Target, 3-oxoacyl-ACP synthase from Aquirufa (possibly one domain of it): MKNWIDIKKQLLEEIQLRIEQNIQEAQVAYEQAKESRDSDTKSSAGDKYETGREMMQREMDKCSAVIDQNKHSLQIILKLPSNRSYLQVDKGALIETNMGIYYMLIGLGKMILEQKEYFIISPESPIGELFWAKKVGDKIVLRDQKIQILGIY
Binder, the 79-residue starting design: SEEQRKAWKHYLKLQKELFERAPEIVVVMVPSGNQAKDLVYHEGGVVPLTFTNEEIQKITPEEFLAEWRKARAEQEAAQ

This is the structural model for those sequences.
Amino acid sequence: MKNWIDIKKQLLEEIQLRIEQNIQEAQVAYEQAKESRDSDTKSSAGDKYETGREMMQREMDKCSAVIDQNKHSLQIILKLPSNRSYLQVDKGALIETNMGIYYMLIGLGKMILEQKEYFIISPESPIGELFWAKKVGDKIVLRDQKIQILGIY
Amino acid sequence: SEEQRKAWKHYLKLQKELFERAPEIVVVMVPSGNQAKDLVYHEGGVVPLTFTNEEIQKITPEEFLAEWRKARAEQEAAQ
Repeated sequence: MKNWIDIKKQLLEEIQLRIEQNIQEAQVAYEQAKESRDSDTKSSAGDKYETGREMMQREMDKCSAVIDQNKHSLQIILKLPSNRSYLQVDKGALIETNMGIYYMLIGLGKMILEQKEYFIISPESPIGELFWAKKVGDKIVLRDQKIQILGIY
Repeated sequence: SEEQRKAWKHYLKLQKELFERAPEIVVVMVPSGNQAKDLVYHEGGVVPLTFTNEEIQKITPEEFLAEWRKARAEQEAAQ
């Protein structure tokens, strides 16, 4: 018999750790690119090739986007109400199905907790839209597969 | 370690309290050995803070914010 309240708690803690690690890794990469950009000189290859400074600036922009995306995900997690019952799939619901266990929250993809797989999905994703407002016993169809909802927690 | 696990659980509580009291910042914590290295994102940039695991277990939200503001002022003065 599974304790879904405890599973959700553990899964949320792991999701938050992943998000904070993603931010830290991107921050380190940003700072390394910034240091390289600030110490670099213009290429002697001329106008046809991207300069080292432009490459580093583009890397910094990528890192900034990752940081911003994960900061917003963190705020979503921090705003979640605790201990809510679900009559239908809504943001914050853990969805048990015959094809896996889904968590309607943010678009993180697959996570493994205690050797079991969980799929962390956003309400705005294609599969999130299919699950939205569904109830226990409902079916969705994704890529010619029928997925039946067995529980919502 | 058990001390790291205790520090992490306390940090989750602290972070939620900080979110409620200072919505203008986002605090990120990454455990690093016996320390908690925090990043405080605010409108003007990012300020790093470092606490031992023992310190983070004792610090109040008010004390954390005071340390952040002090570190931000020092960073701005160095520019």

Where does this binder sit? On a helical face of the target, made of one stretch from Glu13 to Gln27 and another from Ile67 to Lys79. Greasy residues such as Leu17, Ile23 and Leu78 lie among glutamines, glutamates and lysines, so the surface offers both oily patches and polar partners. The binder meets it with its first helix and two strands. On the helix, Trp8 packs against Leu17, Leu12 against Glu13 and Gln16, and Phe19 against Leu78 and Lys79, while Gln15 hydrogen-bonds to Gln16 and Glu20. On the strands, Val26, Val28, Leu39 and Tyr41 supply most of the packing, and Met29 and Lys37 make backbone hydrogen bonds to Glu20 and Gln24.

Nothing here is measured: the structures are predicted, and each verdict on binding rests on how well the interface scores in them. Each variant is compared with the template, the best design so far.

What happens if the helix's Phe19, which packs on target Leu78 and Lys79, becomes a larger aromatic, Phe19Trp?

Prediction: the modelled interface deteriorates badly, and the template stays as it is. The model no longer settles on a dependable placement, so no new contacts can be read. Tryptophan's extra bulk may be too much for this spot.

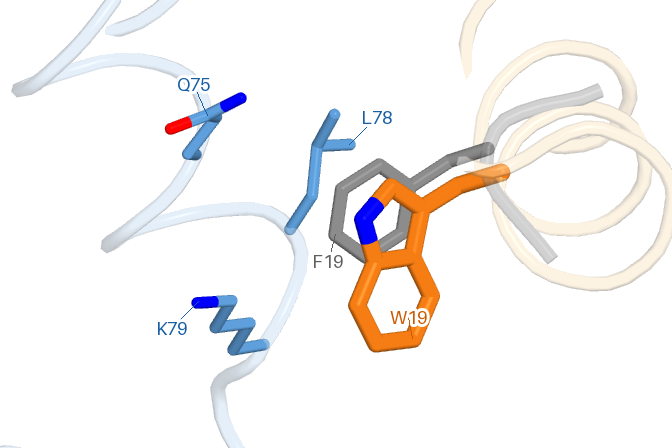
Phe19Trp in close-up, with the old side chain gray, the new one orange and target residues Gln75, Leu78 and Lys79 blue. Each close-up shows one of several predicted models, with close polar atoms joined by dashes; the description keeps to bonds found in a majority of the models.

Now take two mutations on the same helix, Leu12Ile and Lys16Leu. Leu12 packs on target Glu13 and Gln16; Lys16 only grazes Leu78 and Leu80. Does reshaping one greasy residue and adding another help?

Prediction: this variant comes out far behind the template, which is kept. Its binding pose is too uncertain to interpret. With two mutations made together, the fault can't be assigned to either.

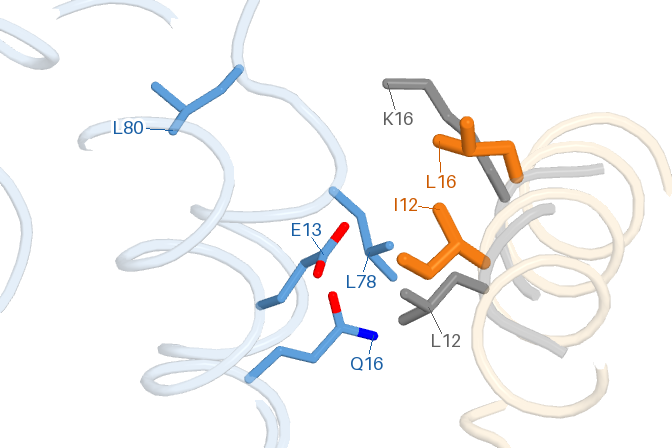
Leu12Ile and Lys16Leu laid onto the template's pose, with target residues Glu13, Gln16, Leu78 and Leu80.

Val46, on the binder's third strand, makes only light contact with target Gln27. Could a much larger side chain, Val46Trp, reach more of the surface?

Prediction: the modelled interaction gets much weaker, and the mutation is dropped. No trustworthy arrangement emerges at the interface. The likely trouble is size, since tryptophan is far bulkier than valine.

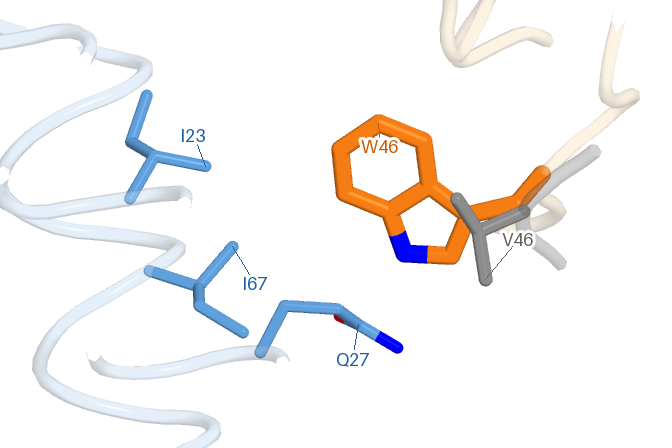
Val46Trp, with target residues Ile23, Gln27 and Ile67.

What if two polar residues change together, Gln15Leu and Lys37His? Gln15 hydrogen-bonds to target Gln16 and Glu20 and packs on Leu78. Lys37 reaches Gln24 through its backbone, not its side chain.

Prediction: a large loss, with the template unchanged. The model can't place this variant reliably. Leucine's side chain cannot form the hydrogen bonds that glutamine's does, which may contribute, but the histidine's share is unknown.

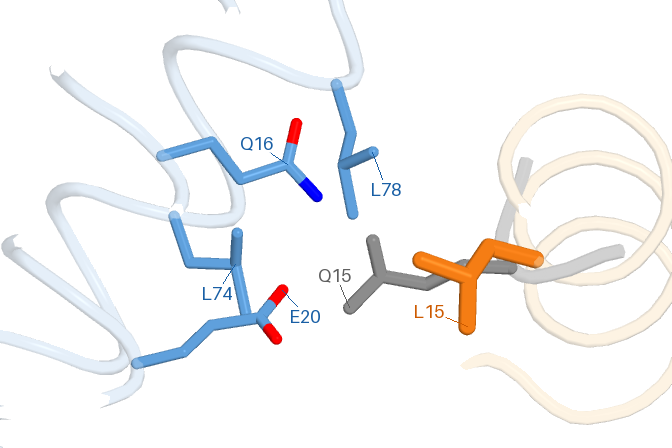
Gln15Leu laid onto the template's pose, with target residues Gln16, Glu20, Leu74 and Leu78.

Suppose Lys16Leu is made alone, leaving Leu12 in place. Lysine has only a slight hold on target Leu78 and Leu80; does a greasy side chain suit those leucines better?

Prediction: the variant falls far behind, so Lys16 stays. Once more the pose is unreliable. This single mutation is enough to do the damage, perhaps because leucine gives up lysine's charge and polarity.

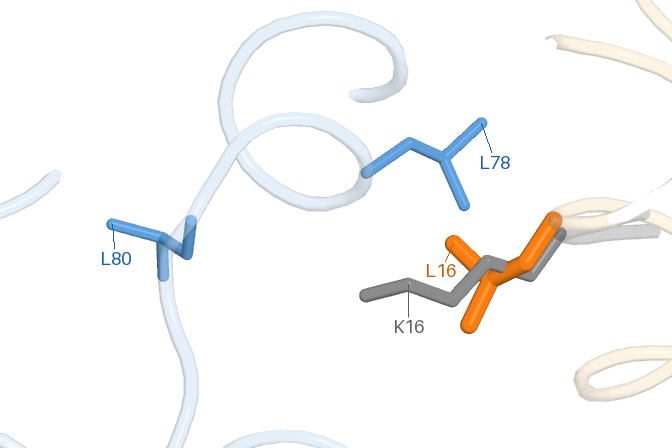
Lys16Leu laid onto the template's pose, with target residues Leu78 and Leu80.

And if the same position keeps its positive charge but changes shape, as in Lys16Arg?

Prediction: the modelled interaction gets stronger, and Lys16Arg is carried forward into the template. Arg16 now packs on target Leu78 and its side chain hydrogen-bonds to that residue's backbone. A plausible reason is that arginine is both long and rich in hydrogen-bonding groups, so it can do more here than lysine's light touch.

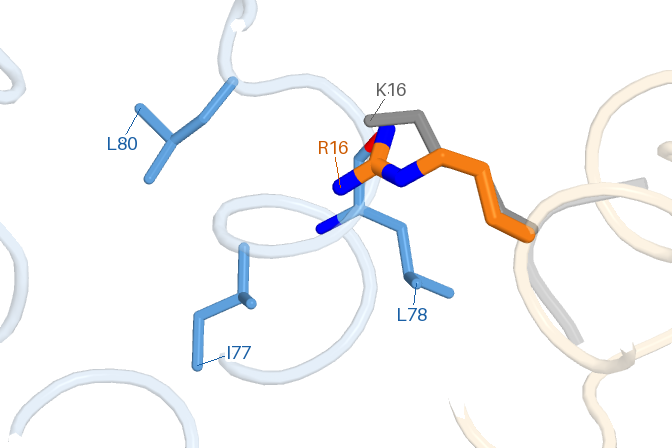
Lys16Arg, with target residues Ile77, Leu78 and Leu80.

With Arg16 in place, consider Gln15Arg together with Phe19Ala. Gln15 still bonds to target Gln16 and Glu20 and packs on Leu78; Phe19 packs on Leu78 and Lys79. Can a new charge make up for a lost ring?

Prediction: the modelled interface deteriorates sharply, and neither mutation is kept. The predicted placement is not dependable enough to show contacts. Alanine is too small to replace phenylalanine's packing, a likely cost, though the pair leaves the arginine's part unresolved.

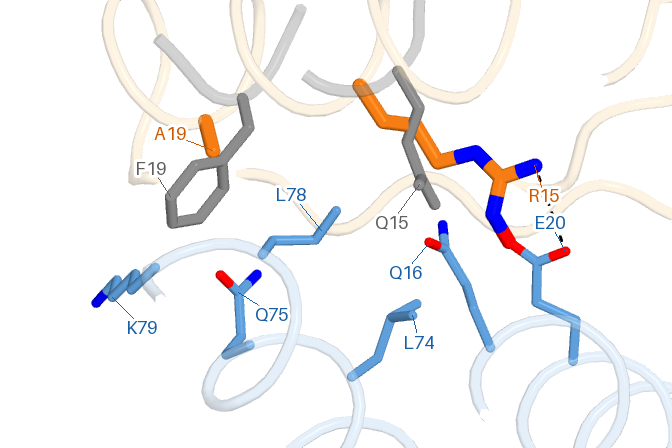
Gln15Arg and Phe19Ala, with target residues Gln16, Glu20, Leu74, Gln75, Leu78 and Lys79.

Tyr11His and Trp68Phe come next as a pair. Tyr11, on the first helix, scarcely meets target Glu20, while Trp68, on the third helix, has no steady contact with the target. What can two such quiet positions change?

Prediction: the variant comes out ahead, and both mutations join the template. Yet neither His11 nor Phe68 shows a steady contact of its own; the visible gain is Phe19 packing on Gln75. The contacts don't reveal which mutation matters.

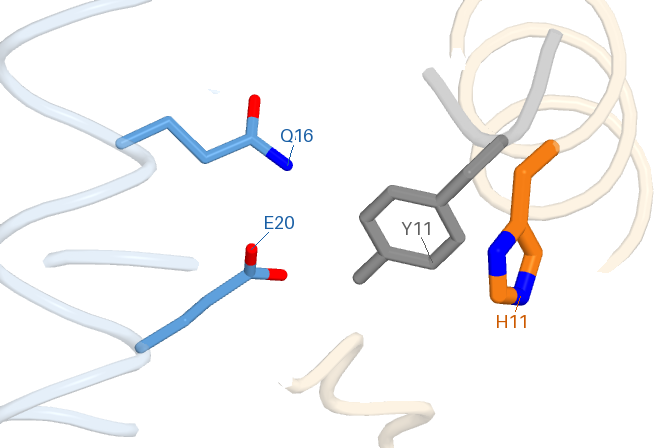
Tyr11His, with target residues Gln16 and Glu20.

In the loop, Val30 packs on target Gln24. How much of that side chain is needed? Val30Ala trims it.

Prediction: the modelled interaction holds about level, so the template is retained. Ala30 still packs on Gln24, Met29 packs on Glu20, and Leu39 and the backbone of Lys37 also engage Gln24. Valine's extra bulk seems to matter little here.

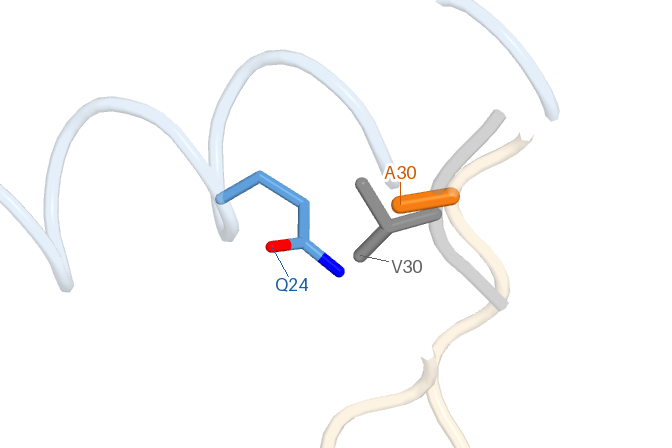
Val30Ala, with target residue Gln24.

Gln15 has so far changed only alongside other residues. What does a small polar replacement, Gln15Ser, do by itself, given glutamine's bonds to target Gln16 and Glu20 and its packing on Leu78?

Prediction: hardly any difference, and the template stands. Ser15 keeps a hydrogen bond to Gln16 but loses the other contacts, while His11 now bonds to and packs on Glu20, and Trp8 packs there too. Serine's remaining polarity, with help from these neighbors, may balance its smaller size.

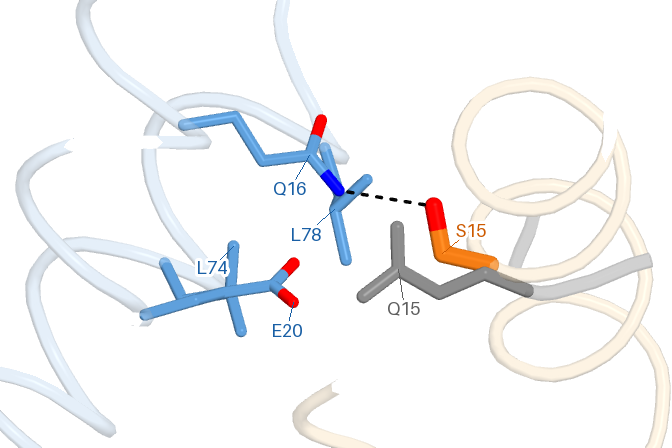
Gln15Ser, with target residues Gln16, Glu20, Leu74 and Leu78.

Pro31, in the loop, lightly brushes target Leu17 and Gln21. Would a polar, flexible side chain, Pro31Gln, find a partner among the target's glutamines?

Prediction: the variant comes out behind, and Pro31 is kept. Gln31 has no steady contact. Trp8 and His11 gain contacts with Glu20, but Phe19 loses Gln75. Trading a rigid, nonpolar residue for a flexible, polar one may explain the drop.

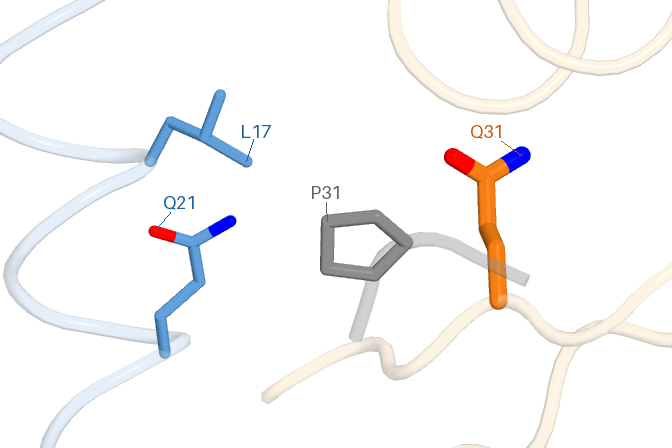
Pro31Gln, with target residues Leu17 and Gln21.

Next, Gln15Tyr and Val28Lys together. Gln15 has the contacts already described; Val28, on the first strand, packs on target Glu20 and Ile23. Might lysine's charge find the glutamate?

Prediction: the modelled interaction weakens greatly, and both mutations are dropped. No reliable pose remains to show whether lysine meets Glu20. Putting a charge where valine packs on Ile23 is a likely cost, but the bulky tyrosine could be to blame as well.

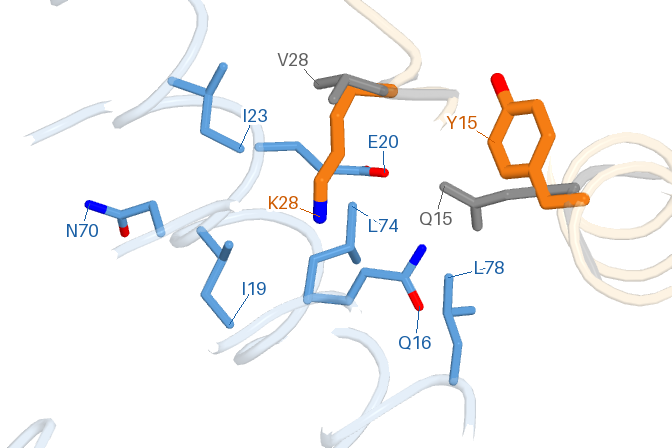
Gln15Tyr and Val28Lys laid onto the template's pose, with target residues Gln16, Ile19, Glu20, Ile23, Asn70, Leu74 and Leu78.

Back at Val30, which packs on target Gln24: what if the replacement carries a negative charge, Val30Glu?

Prediction: the modelled interface is far worse, and valine remains. Glu30 still packs on Gln24, and Leu12 even packs on Gln16, so the contact list doesn't account for the fall. The added charge, absent in both valine and alanine, is the natural suspect.

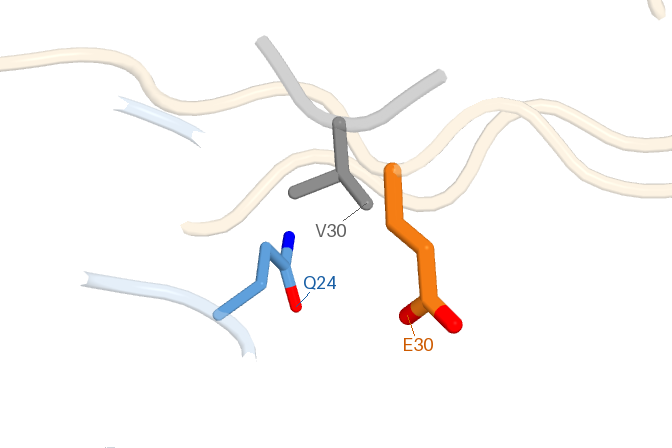
Val30Glu, with target residue Gln24.

If tryptophan is too much at position 46, is a modest enlargement, Val46Leu, acceptable? Valine there only skims target Gln27.

Prediction: the variant lands behind the template, though not by the margin seen with tryptophan. Leu46 does pack on Gln27, Trp8 reaches Gln16 and Glu20, and His11 bonds to Glu20, while Phe19 loses Gln75. More contact is not a better score here; the position seems to disfavor added size.

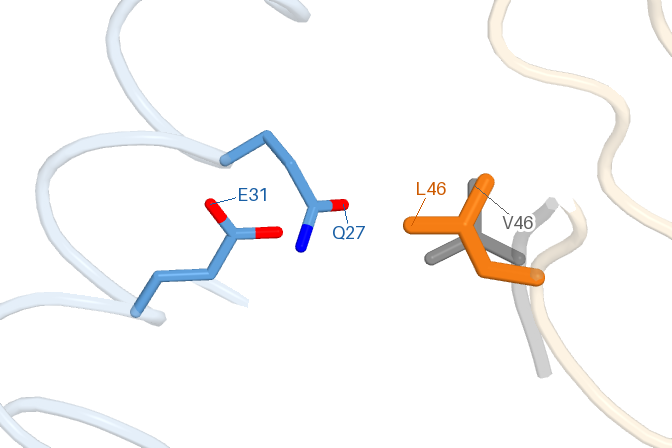
Val46Leu, with target residues Gln27 and Glu31.

Asp38, on the second strand, has no steady contact with the target. Can Asp38Tyr, which swaps a charge for a large aromatic, matter at all?

Prediction: it does, for the modelled interaction gets stronger and Asp38Tyr enters the template. Tyr38 itself still has no steady target contact. Trp8 packs on Gln16 and Glu20, His11 bonds to Glu20, and Phe19 loses Gln75, but Val46Leu shows the same shifts and scores worse. The contacts therefore don't explain the gain.

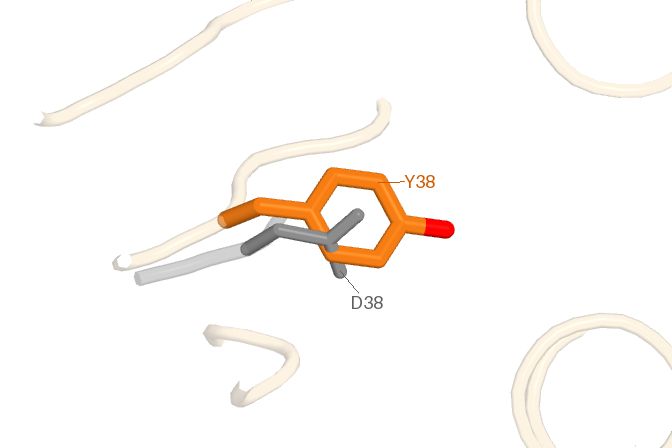
Asp38Tyr, where no target residue is close enough to be drawn.

Does the template with Tyr38 respond differently to Val30Ala, at the loop position that packs on target Gln24?

Prediction: no clear change, and the template keeps Val30. Ala30 still packs on Gln24, and the backbone of Lys37 hydrogen-bonds to the same residue. As before, a small nonpolar side chain appears to be enough.

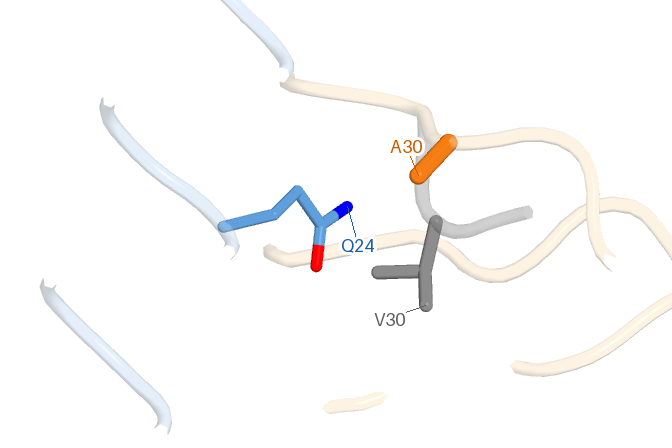
Val30Ala in the template carrying Tyr38, with target residue Gln24.

The best design overall is therefore the start plus Lys16Arg, Tyr11His, Trp68Phe and Asp38Tyr, and it is predicted to be far better than the start: SEEQRKAWKHHLKLQRELFERAPEIVVVMVPSGNQAKYLVYHEGGVVPLTFTNEEIQKITPEEFLAEFRKARAEQEAAQ

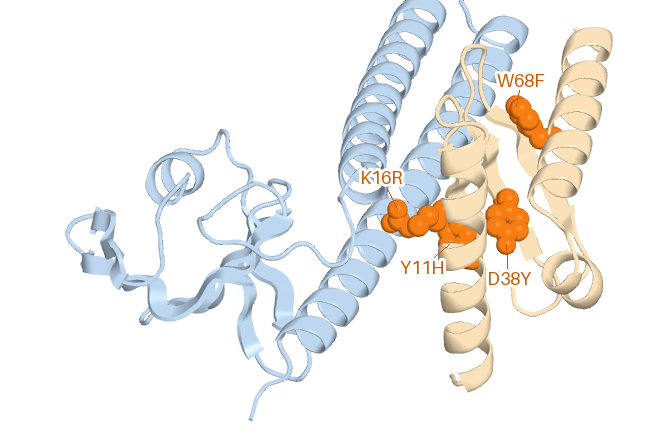
The whole final complex, target pale blue and binder pale orange, with the side chains that differ from the start as orange spheres.

So what does this target want from a binder? The predictions favor a first helix that mixes greasy and polar residues. Trp8 and Leu12 pack along Glu13, Gln16, Leu17 and Glu20, with Lys9 forming a salt bridge to Glu13 and His11 bonding to Glu20. Position 16 has the clearest lesson: a long, positively charged side chain, with arginine ahead of lysine and leucine far behind. Phe19 is best left alone, since tryptophan fails there, while alanine fails only in company with another mutation. At position 15, glutamine and serine score alike; leucine, arginine and tyrosine all sit in failing pairs, so their own effects remain open.

On the strands, Val26, Val28 and Tyr41 cover Ile23, Ile67, Lys71 and Gln75, and Leu39 packs on Gln27. Greasy side chains fit this role, and lysine at 28 is a doubtful choice, though it was tried only with a second mutation. The loop favors a small nonpolar residue at 30, without negative charge, and proline at 31. Position 46 is best kept no larger than valine. Finally, residues away from the interface deserve attention too: Asp38Tyr scores better without touching the target, for reasons the contacts leave open.